# Reading a Nanobody Interface Residue by Residue: A YdhG-like Domain as Target

The target is a YdhG-like domain-containing protein from Dactylosporangium, possibly only one domain of it. The binder is a nanobody, a single antibody domain with three binding loops, CDR1 to CDR3.

Target sequence: MTGDGEPSGFEELLAEHCASIGALTRHLREVILAARPDLTERVYRGWPGLGFHHPSRGCIAAVYPARDHVSVGFEHGADLPDPHGLLEGTGRRLRYLRFKPDDSAPTHEHLIEYLALATA

Starting nanobody sequence: QVQLQESGGGLVQAGGSLRLSCAASGITFPKNWRAWYRQTPGKQRERIAIIYWTGYTQYVDSVKGRFTISRDDAKNTMYLQMNSLIPEDTAVYYCNLEILNGLDVEEFWGRGTQVTVSS

The predicted pose of the binder on its target:
Amino acid sequence: MTGDGEPSGFEELLAEHCASIGALTRHLREVILAARPDLTERVYRGWPGLGFHHPSRGCIAAVYPARDHVSVGFEHGADLPDPHGLLEGTGRRLRYLRFKPDDSAPTHEHLIEYLALATA
Amino acid sequence: QVQLQESGGGLVQAGGSLRLSCAASGITFPKNWRAWYRQTPGKQRERIAIIYWTGYTQYVDSVKGRFTISRDDAKNTMYLQMNSLIPEDTAVYYCNLEILNGLDVEEFWGRGTQVTVSS
């Protein structure tokens, strides 16, 4: 464990991004952990991101920082209800919420709602 | 059991400044976020600033650069520093606290404090 309870490799993940993306990524991580303290974290090397895993249900959500936004992906997102029309993606399974530092939506409340849907 | 009390409102000339305070009592859960809302007669309350337990903040465009939200967890108090006030900032300002407990969110409100900006 490195740096204030952050997973190994997380600092390196954020080092490639600007301060506002780093701050947003840390914030979204904290919201997910507060809502789902039962999940464990894994830093991904192939598609750089931070996965949140349940021991029996696998990946519940993952946070993917990008140049100007941070996505929160749901591995089986195509099966989720989308009550606010906020899910993006055209692939077979993956859907995501896209967060930008200056945008008013999605909100952290939206994130909590979609996390609840993903675990139902 | 959670109680919120705003203070620091009043009358101020355009271009002036005010600092609002919101004291909280009865908080027992550390993962909380706090916000300032404002409301003019006949309109819905608008969230204008929010601060999370992480220190992350968000503002609506109409107040960015003029208003600053902050928190002092040792005093269980949140603040809104309002600079460069304009008559359009005239409203009742409400303190809001939300507590995250797992996937459940519990919400609390203060009574509100009037801010009046004269031209």
């Amino acid at each position: 464990m490195t740096g204030d309870g952050e997973p190994s490799g997380f600092e390196e993940l954020l080092a490639e991004h600007c301060a506002s993306i780093g701050a947003l990524t840390r914030h979204l991580r904290e919201v997910i952990l507060a809502a789902r303290p039962d999940l464990t974290e894994r830093v991904y090397r192939g598609w750089p991101g931070l996965g949140f895993h349940h021991p029996s249900r696998g990946c519940i959500a993952a946070v993917y920082p990008a140049r100007d936004h941070v996505s929160v992906g749901f591995e089986h997102g195509a099966d989720l209800p989308d009550p606010h029309g906020l899910l993006e993606g055209t692939g077979r399974r993956l859907r995501y919420l896209r967060f930008k530092p200056d945008d008013s939506a999605p909100t952290h409340e939206h994130l909590i709602e979609y996390l609840a849907l993903a675990t139902a | 059991q959670v109680q919120l009390q705003e203070s620091g409102g009043g009358l101020v000339q355009a271009g002036g400044s005010l600092r609002l305070s919101c004291a909280a009592s009865g908080i027992t859960f550390p993962k909380n976020w706090r916000a300032w809302y404002r409301q003019t007669p006949g309109k819905q309350r608008e969230r204008i600033a929010i601060i999370y337990w992480t220190g992350y903040t968000q503002y609506v465009d109409s107040v960015k650069g003029r208003f600053t939200i902050s928190r002092d967890d040792a005093k269980n108090t949140m603040y809104l520093q309002m600079n460069s006030l304009i008559p359009e900032d005239t409203a009742v300002y409400y303190c809001n606290l939300e507590i995250l407990n797992g996937l459940d969110v519990e919400e609390f409100w203060g009574r509100g404090t009037q801010v009046t900006v004269s031209s």

Residues are numbered sequentially along each chain as shown, not by an antibody scheme. All structures here were predicted by computation, and so were all judgements of binding; nothing was measured.

The site on the target is built mostly from helices. One patch holds A23, L24, H27, E30, V31, A34 and A35, and a second holds H108, E109, I112, L115 and A116. Loop residues R36, P101, D102, D103 and T107 lie at the edges. The surface therefore mixes small greasy residues with two histidines and several acids.

In the starting model, binder W33 in CDR1 hydrogen-bonded to target H108 and packed against H108 and I112. In CDR2, Y52 touched H27 and H108 and hydrogen-bonded to H108, W53 covered E30, V31 and A34, T54 hydrogen-bonded to H27 and lay against E30, and Y56 covered A23, L24 and H27. In CDR3, L100 met A34, A35 and I112, while L103 met A35 and A116. Binder E98 sat near target E109, which has the same charge. Framework residue R47 formed a salt bridge with E109.

In each round, one or two residues were replaced in the parent sequence, meaning the best design so far by the model. A new design became the parent only if its predicted binding was better.

## Round 1: Y52N

The replacement Y52N, in CDR2, was predicted to impair binding severely, so the starting design remained the parent sequence. Y52 had packed against target H27 and H108 and hydrogen-bonded to H108. With N52 the model could not settle on a reliable placement, so no new contacts can be read. Asparagine is polar but short and uncharged, and it may not have made up for what the tyrosine supplied.

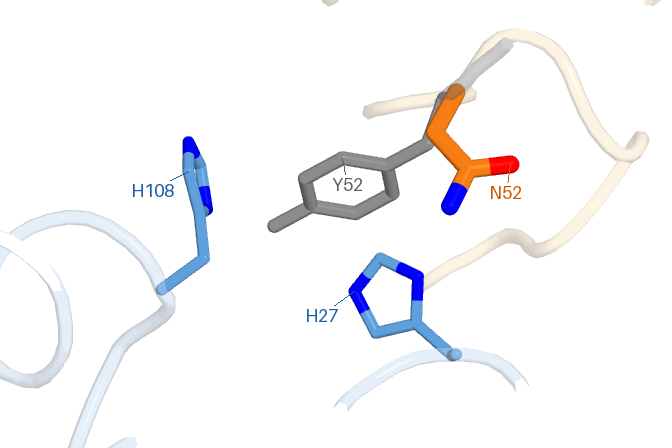
Close-up of Y52N laid onto the earlier design's pose, with the old side chain in gray, the new one in orange, and target residues H27 and H108 in blue. In every panel, a dashed line is a polar contact in that particular model; some don't hold up in repeat predictions, and the text doesn't count them.

## Round 2: G102E

The replacement G102E, in CDR3, left predicted binding about unchanged, and the parent sequence was kept. G102 had only grazed target A34 and A35; E102 rested against P37 instead. Elsewhere, binder T54 gained packing on H27, while W53 lost its contact with E30 and Y56 lost its contact with A23. These small gains and losses may roughly have cancelled out.

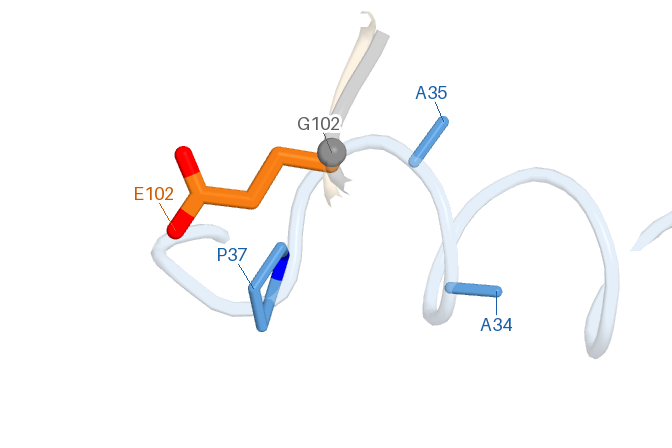
Close-up of G102E, with target residues A34, A35 and P37 drawn.

## Round 3: T54K and Y56D

Two CDR2 replacements, T54K and Y56D, were made together, and the modelled interaction became far weaker. The parent sequence stood. T54 had hydrogen-bonded to target H27 and packed on E30, while Y56 had covered A23, L24 and H27. No dependable pose emerged for the pair. Aspartate is small and charged, a doubtful substitute for an aromatic ring over A23 and L24, but this round cannot divide the blame between the two changes.

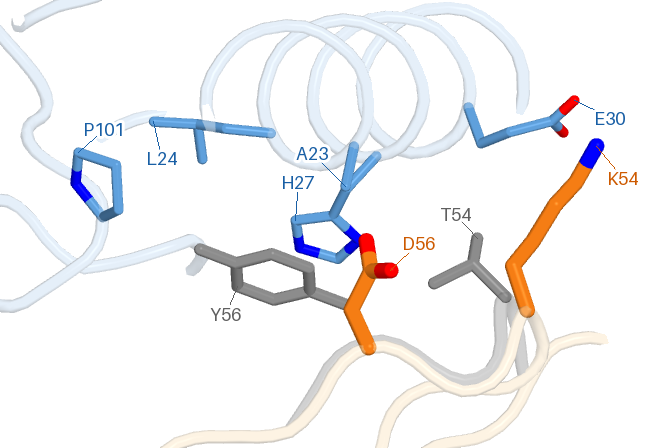
Close-up of T54K and Y56D laid onto the earlier design's pose, with target residues A23, L24, H27, E30 and P101 drawn.

## Round 4: Y52F

With the replacement Y52F, the design was much less likely to bind, by the model, and the parent sequence was unchanged. Phenylalanine keeps the aromatic ring of Y52 but lacks its hydroxyl group, so its side chain cannot hydrogen-bond to target H108. That loss may have mattered, though the model gave no trustworthy pose in which to check it.

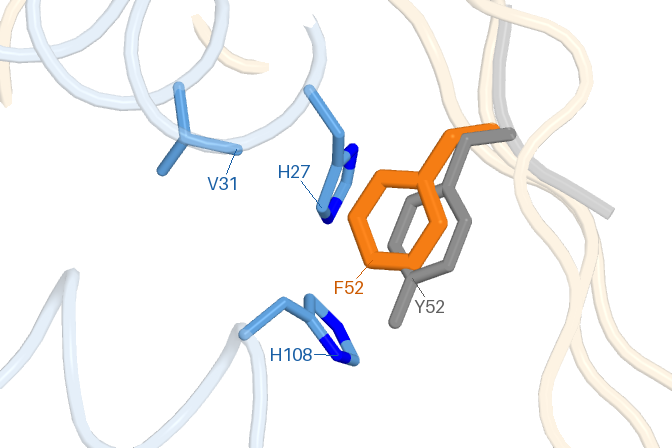
Close-up of Y52F, with target residues H27, V31 and H108 drawn.

## Round 5: Y52I

The replacement Y52I had a strongly negative predicted effect, and the parent sequence was retained. Y52 had offered both packing on target H27 and H108 and a hydrogen bond to H108. Isoleucine is purely greasy and can offer no side-chain hydrogen bond, which may suit this histidine pair poorly. The pose was again too uncertain to show what I52 touched.

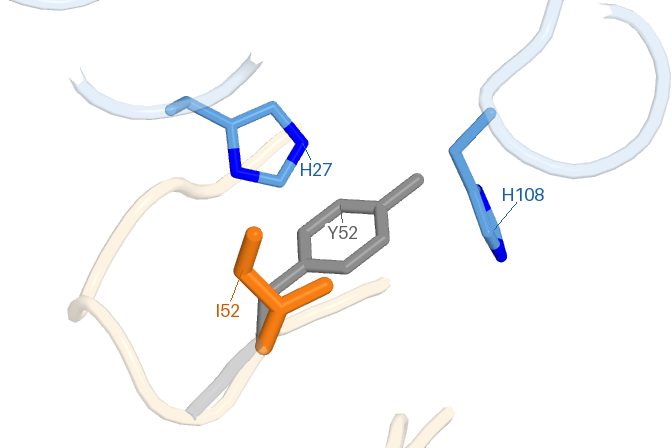
Close-up of Y52I laid onto the earlier design's pose, with target residues H27 and H108 drawn.

## Round 6: Y52K

The replacement Y52K greatly reduced predicted binding, leaving the parent sequence in place. Lysine is long and polar, but it carries a positive charge. Histidines can themselves become positively charged, so K52 may have been unwelcome beside target H27 and H108, the residues Y52 had contacted. Without a confident model, this remains an inference.

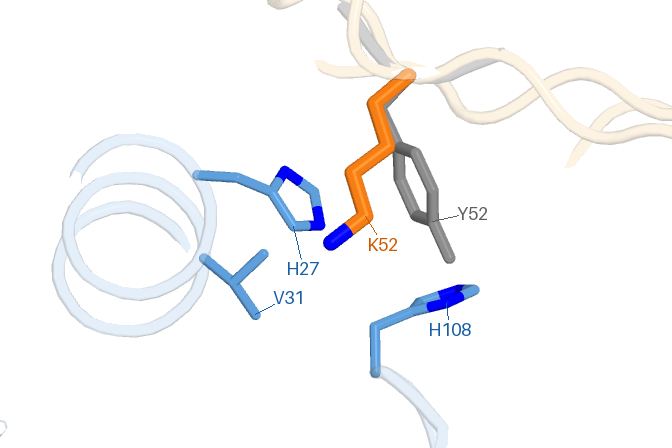
Close-up of Y52K laid onto the earlier design's pose, with target residues H27, V31 and H108 drawn.

## Round 7: Y56S

The replacement Y56S, in CDR2, weakened the modelled interaction plainly, and the parent sequence was kept. Y56 had spread over target A23, L24 and H27. Serine is small and has no ring, so it probably could not cover the same surface. The contacts of S56 itself are unknown, since its predicted placement was not reliable.

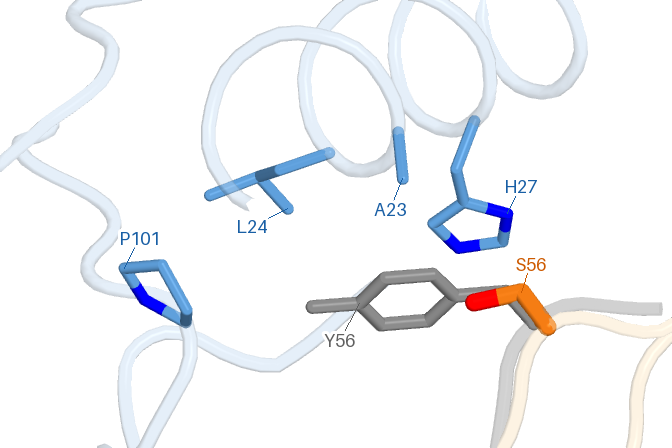
Close-up of Y56S laid onto the earlier design's pose, with target residues A23, L24, H27 and P101 drawn.

## Round 8: Y52T

The replacement Y52T was predicted to impair binding by a large margin, so the parent sequence did not change. Threonine keeps a hydroxyl group, but on a much smaller side chain than that of Y52. It may have been too short to recover the contacts with target H27 and H108, although no firm pose was available to confirm this.

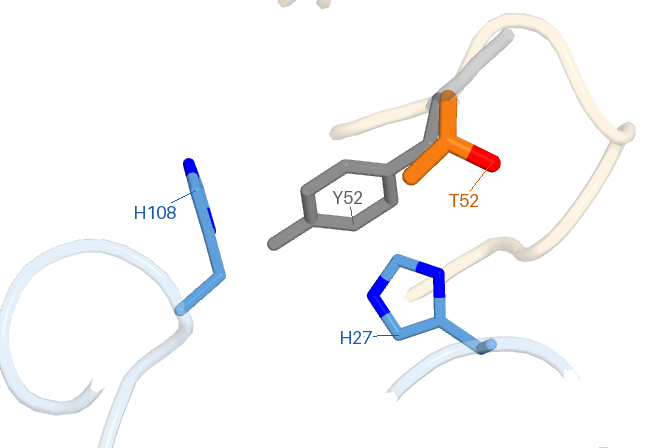
Close-up of Y52T laid onto the earlier design's pose, with target residues H27 and H108 drawn.

## Round 9: Y52Q and Y56H

With Y52Q and Y56H introduced together in CDR2, predicted binding fell sharply, and the parent sequence held its place. The change removed two tyrosines at once: Y52, which had met target H27 and H108, and Y56, which had covered A23, L24 and H27. The model found no convincing arrangement for the new pair. Glutamine is uncharged and histidine has a smaller ring than tyrosine, but the separate effects cannot be told apart.

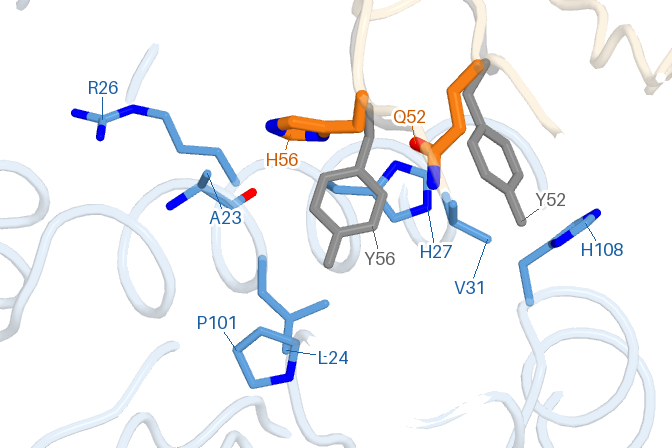
Close-up of Y52Q and Y56H laid onto the earlier design's pose, with target residues A23, L24, R26, H27, V31, P101 and H108 drawn.

## Round 10: Y56R and L100I

The paired replacements Y56R in CDR2 and L100I in CDR3 made the design far less likely to bind, by the model. The parent sequence remained as it was. Y56 had covered target A23, L24 and H27, and L100 had packed on A34, A35 and I112. Isoleucine closely resembles leucine, whereas arginine swaps an aromatic ring for a positive charge. The arginine may look the likelier culprit, but nothing here isolates it, and the pose was unreliable.

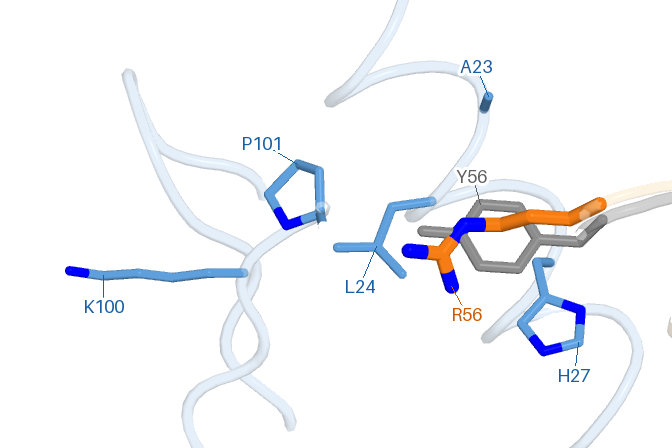
Close-up of Y56R laid onto the earlier design's pose, with target residues A23, L24, H27, K100 and P101 drawn.

## Round 11: F29N

The replacement F29N, in CDR1, improved predicted binding, and the design carrying N29 became the new parent sequence. Neither F29 nor N29 made a steady contact with the target. The contacts therefore do not explain the gain.

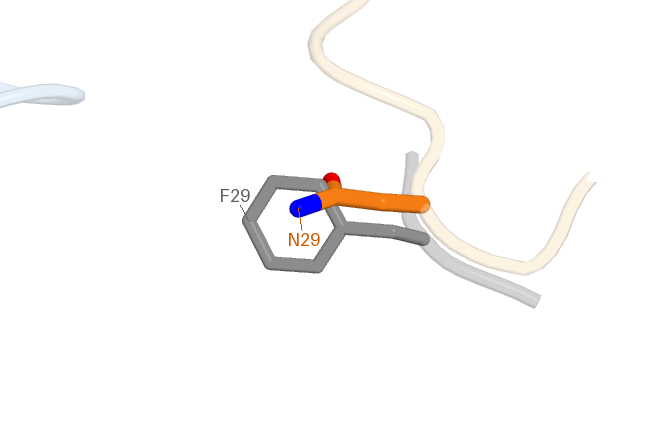
Close-up of F29N, with no target residue close enough to be drawn.

## Round 12: Q58G

The replacement Q58G, in CDR2, reduced predicted binding, so the parent sequence with N29 was kept. The side chain of Q58 had hydrogen-bonded to the backbone of target D103. Glycine has no side chain with which to make that bond, and G58 made no steady contact. The lost bond is a reasonable explanation for the decline.

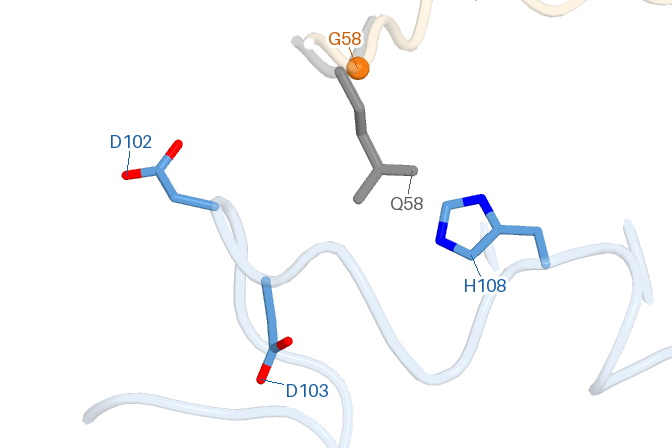
Close-up of Q58G, with target residues D102, D103 and H108 drawn.

## Round 13: Y52E

The replacement Y52E, in CDR2, made the modelled interaction far stronger, and the design with N29 and E52 became the parent sequence. Y52 had contacted target H27 and H108, with a hydrogen bond to H108. E52 instead hydrogen-bonded to H27 and packed against it. Binder E98 gained a hydrogen bond to H108 and packing on E109, and W33 gained packing on V31. In exchange, K31 lost contact with A34, W53 with V31, and T54 its hydrogen bond to H27. Glutamate's negative charge may suit a histidine-rich patch.

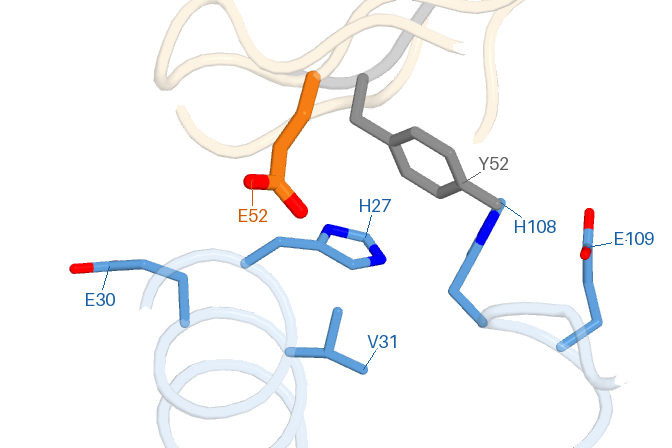
Close-up of Y52E, with target residues H27, E30, V31, H108 and E109 drawn.

## Round 14: E52G

The replacement E52G had a negative predicted effect, and the parent sequence kept E52. Glycine lost both the hydrogen bond to target H27 and the packing on it. Some contacts appeared elsewhere: W53 hydrogen-bonded to E30, while Q58 and K64 hydrogen-bonded to the backbones of D103 and D102. K64 lost its salt bridge with D102, however. The new bonds apparently did not make up for the missing charged side chain.

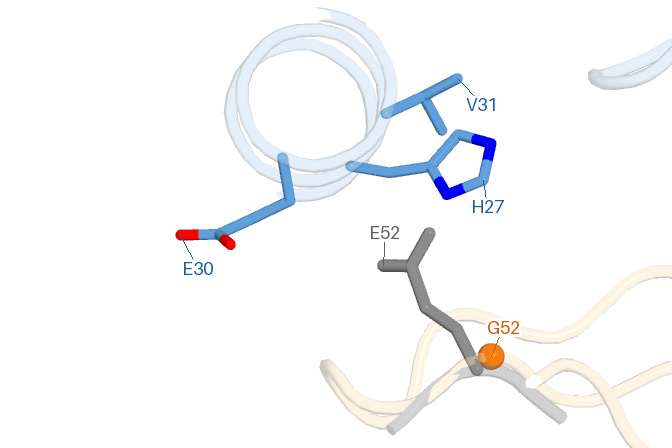
Close-up of E52G, with target residues H27, E30 and V31 drawn.

## Round 15: Y56W

The replacement Y56W, in CDR2, was predicted to impair binding severely, and the parent sequence stood. W56 still packed on target L24 and H27 but lost A23. Binder K31 gained a salt bridge with E30, and Q58 gained hydrogen bonds to the backbones of D103 and S104, while W33 lost V31 and K64 lost its salt bridge with D102. Tryptophan is bulkier than tyrosine and may fit less well here, though the contacts alone do not account for so large a drop.

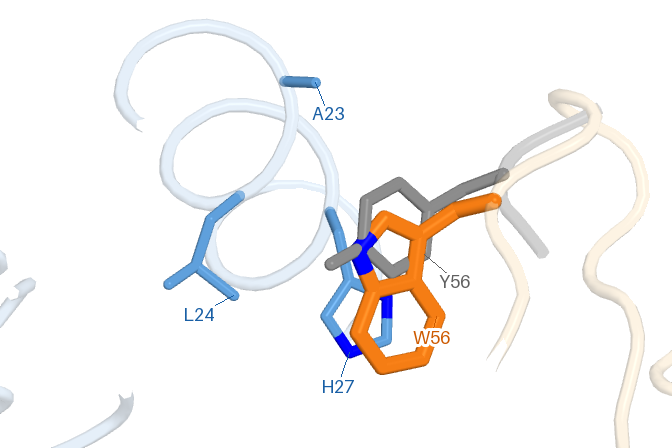
Close-up of Y56W, with target residues A23, L24 and H27 drawn.

## Round 16: E98W

The replacement E98W, in CDR3, left the design much less likely to bind, by the model, and the parent sequence was retained. E98 had hydrogen-bonded to target H108 and packed on E109, despite the like charge of that neighbour. Tryptophan removes the clash of charges, but it is also bulky and lacks the negative charge that may favour H108. No reliable pose showed where W98 would go.

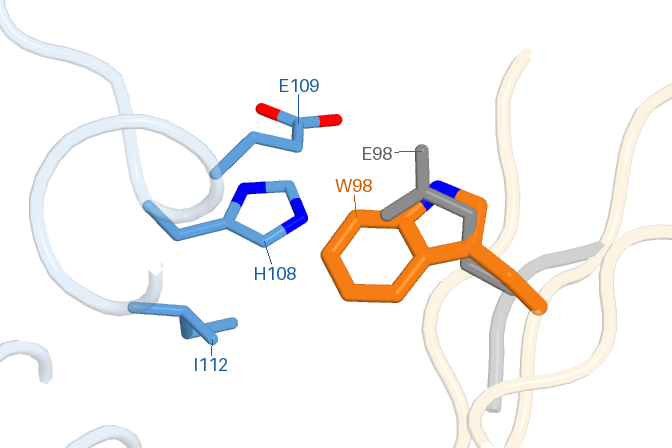
Close-up of E98W laid onto the earlier design's pose, with target residues H108, E109 and I112 drawn.

## Round 17: E52R and Y56F

The replacements E52R and Y56F, both in CDR2, together cut predicted binding heavily, and the parent sequence was unchanged. E52 had hydrogen-bonded to target H27 and packed on it; Y56 had covered A23, L24 and H27. Arginine reverses the charge at position 52, which may be unfavourable beside a histidine, while phenylalanine only removes a hydroxyl group. Still, the two effects were not separated, and the model gave no sound pose.

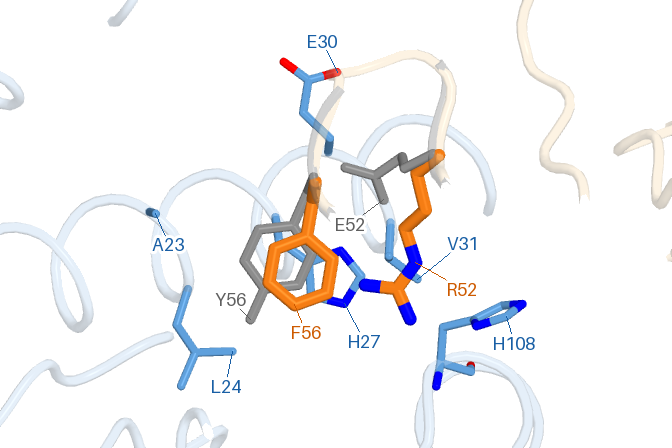
Close-up of E52R and Y56F laid onto the earlier design's pose, with target residues A23, L24, H27, E30, V31 and H108 drawn.

## Round 18: W53Y

The replacement W53Y, in CDR2, weakened the modelled interaction greatly, so the parent sequence stayed in place. W53 had packed on target E30 and A34. Tyrosine is also aromatic but smaller, and may have covered less of this surface. The contacts of Y53 could not be read with confidence.

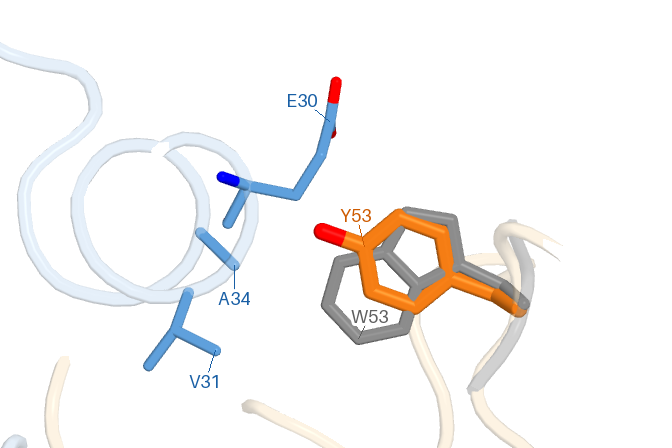
Close-up of W53Y laid onto the earlier design's pose, with target residues E30, V31 and A34 drawn.

## Round 19: R34M and D104N

The replacements R34M in CDR1 and D104N in CDR3, made together, improved predicted binding, and the design carrying both became the parent sequence. None of the old or new side chains made a steady contact with the target. The contacts do not explain the gain, and it cannot be assigned to either change.

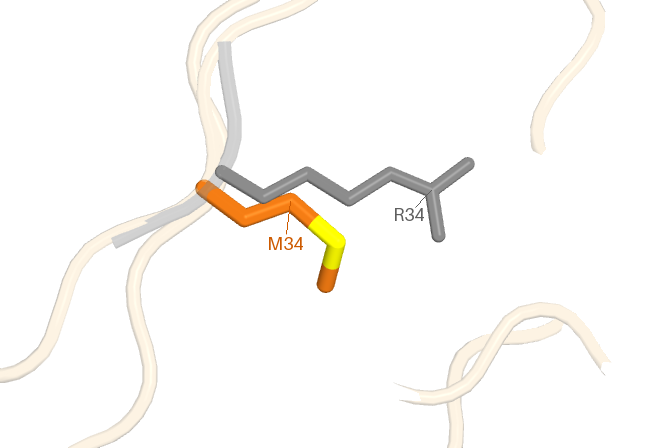
Close-up of R34M, with no target residue close enough to be drawn.

## The final design

The design from Round 19 was the best overall, with much stronger predicted binding than the starting nanobody. It carries F29N, R34M, Y52E and D104N.

Final nanobody sequence: QVQLQESGGGLVQAGGSLRLSCAASGITNPKNWMAWYRQTPGKQRERIAIIEWTGYTQYVDSVKGRFTISRDDAKNTMYLQMNSLIPEDTAVYYCNLEILNGLNVEEFWGRGTQVTVSS

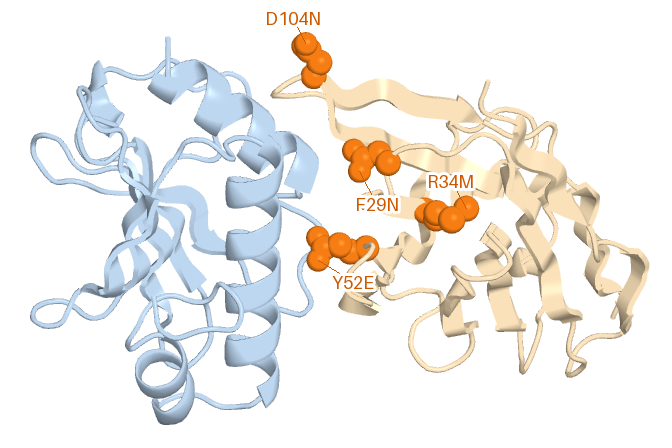
The whole final complex, with the target in pale blue, the binder in pale orange, and the side chains that differ from the start shown as orange spheres.

## What this target wants from a binder

The predictions favor an acidic side chain at binder position 52, facing target H27. Glutamate was much better than tyrosine there, and glycine was worse than glutamate. Asparagine, phenylalanine, isoleucine, lysine and threonine all fared far worse than tyrosine. Glutamine and arginine also failed, but only alongside changes at position 56.

Position 56 favors tyrosine, which covers A23, L24 and H27. Serine and tryptophan were each worse on their own, suggesting that both too little and too much bulk are harmful. Aspartate, histidine, arginine and phenylalanine appeared only in losing pairs, so their individual costs remain uncertain. At position 53, a large tryptophan over E30 and A34 is favored over tyrosine.

In CDR3, E98 is best kept for its modelled hydrogen bond to H108, even with E109 nearby; tryptophan was the only alternative tried. L100 and L103 supply greasy contacts to the alanines and to I112, although L100 was tested only in a pair and L103 not at all. R47 and K64 offer positive charges to E109 and D102, but neither was replaced. Q58 helped in one parent sequence, yet its bond to D103 is absent from the final interface, so its value may depend on context.

Finally, positions 29, 34 and 104 are a reminder that predicted binding can improve without any new contact with the target. The advice is to preserve the aromatic and acidic contacts of CDR2, avoid positive charge beside H27, and treat gains away from the interface as real predictions still lacking an explanation.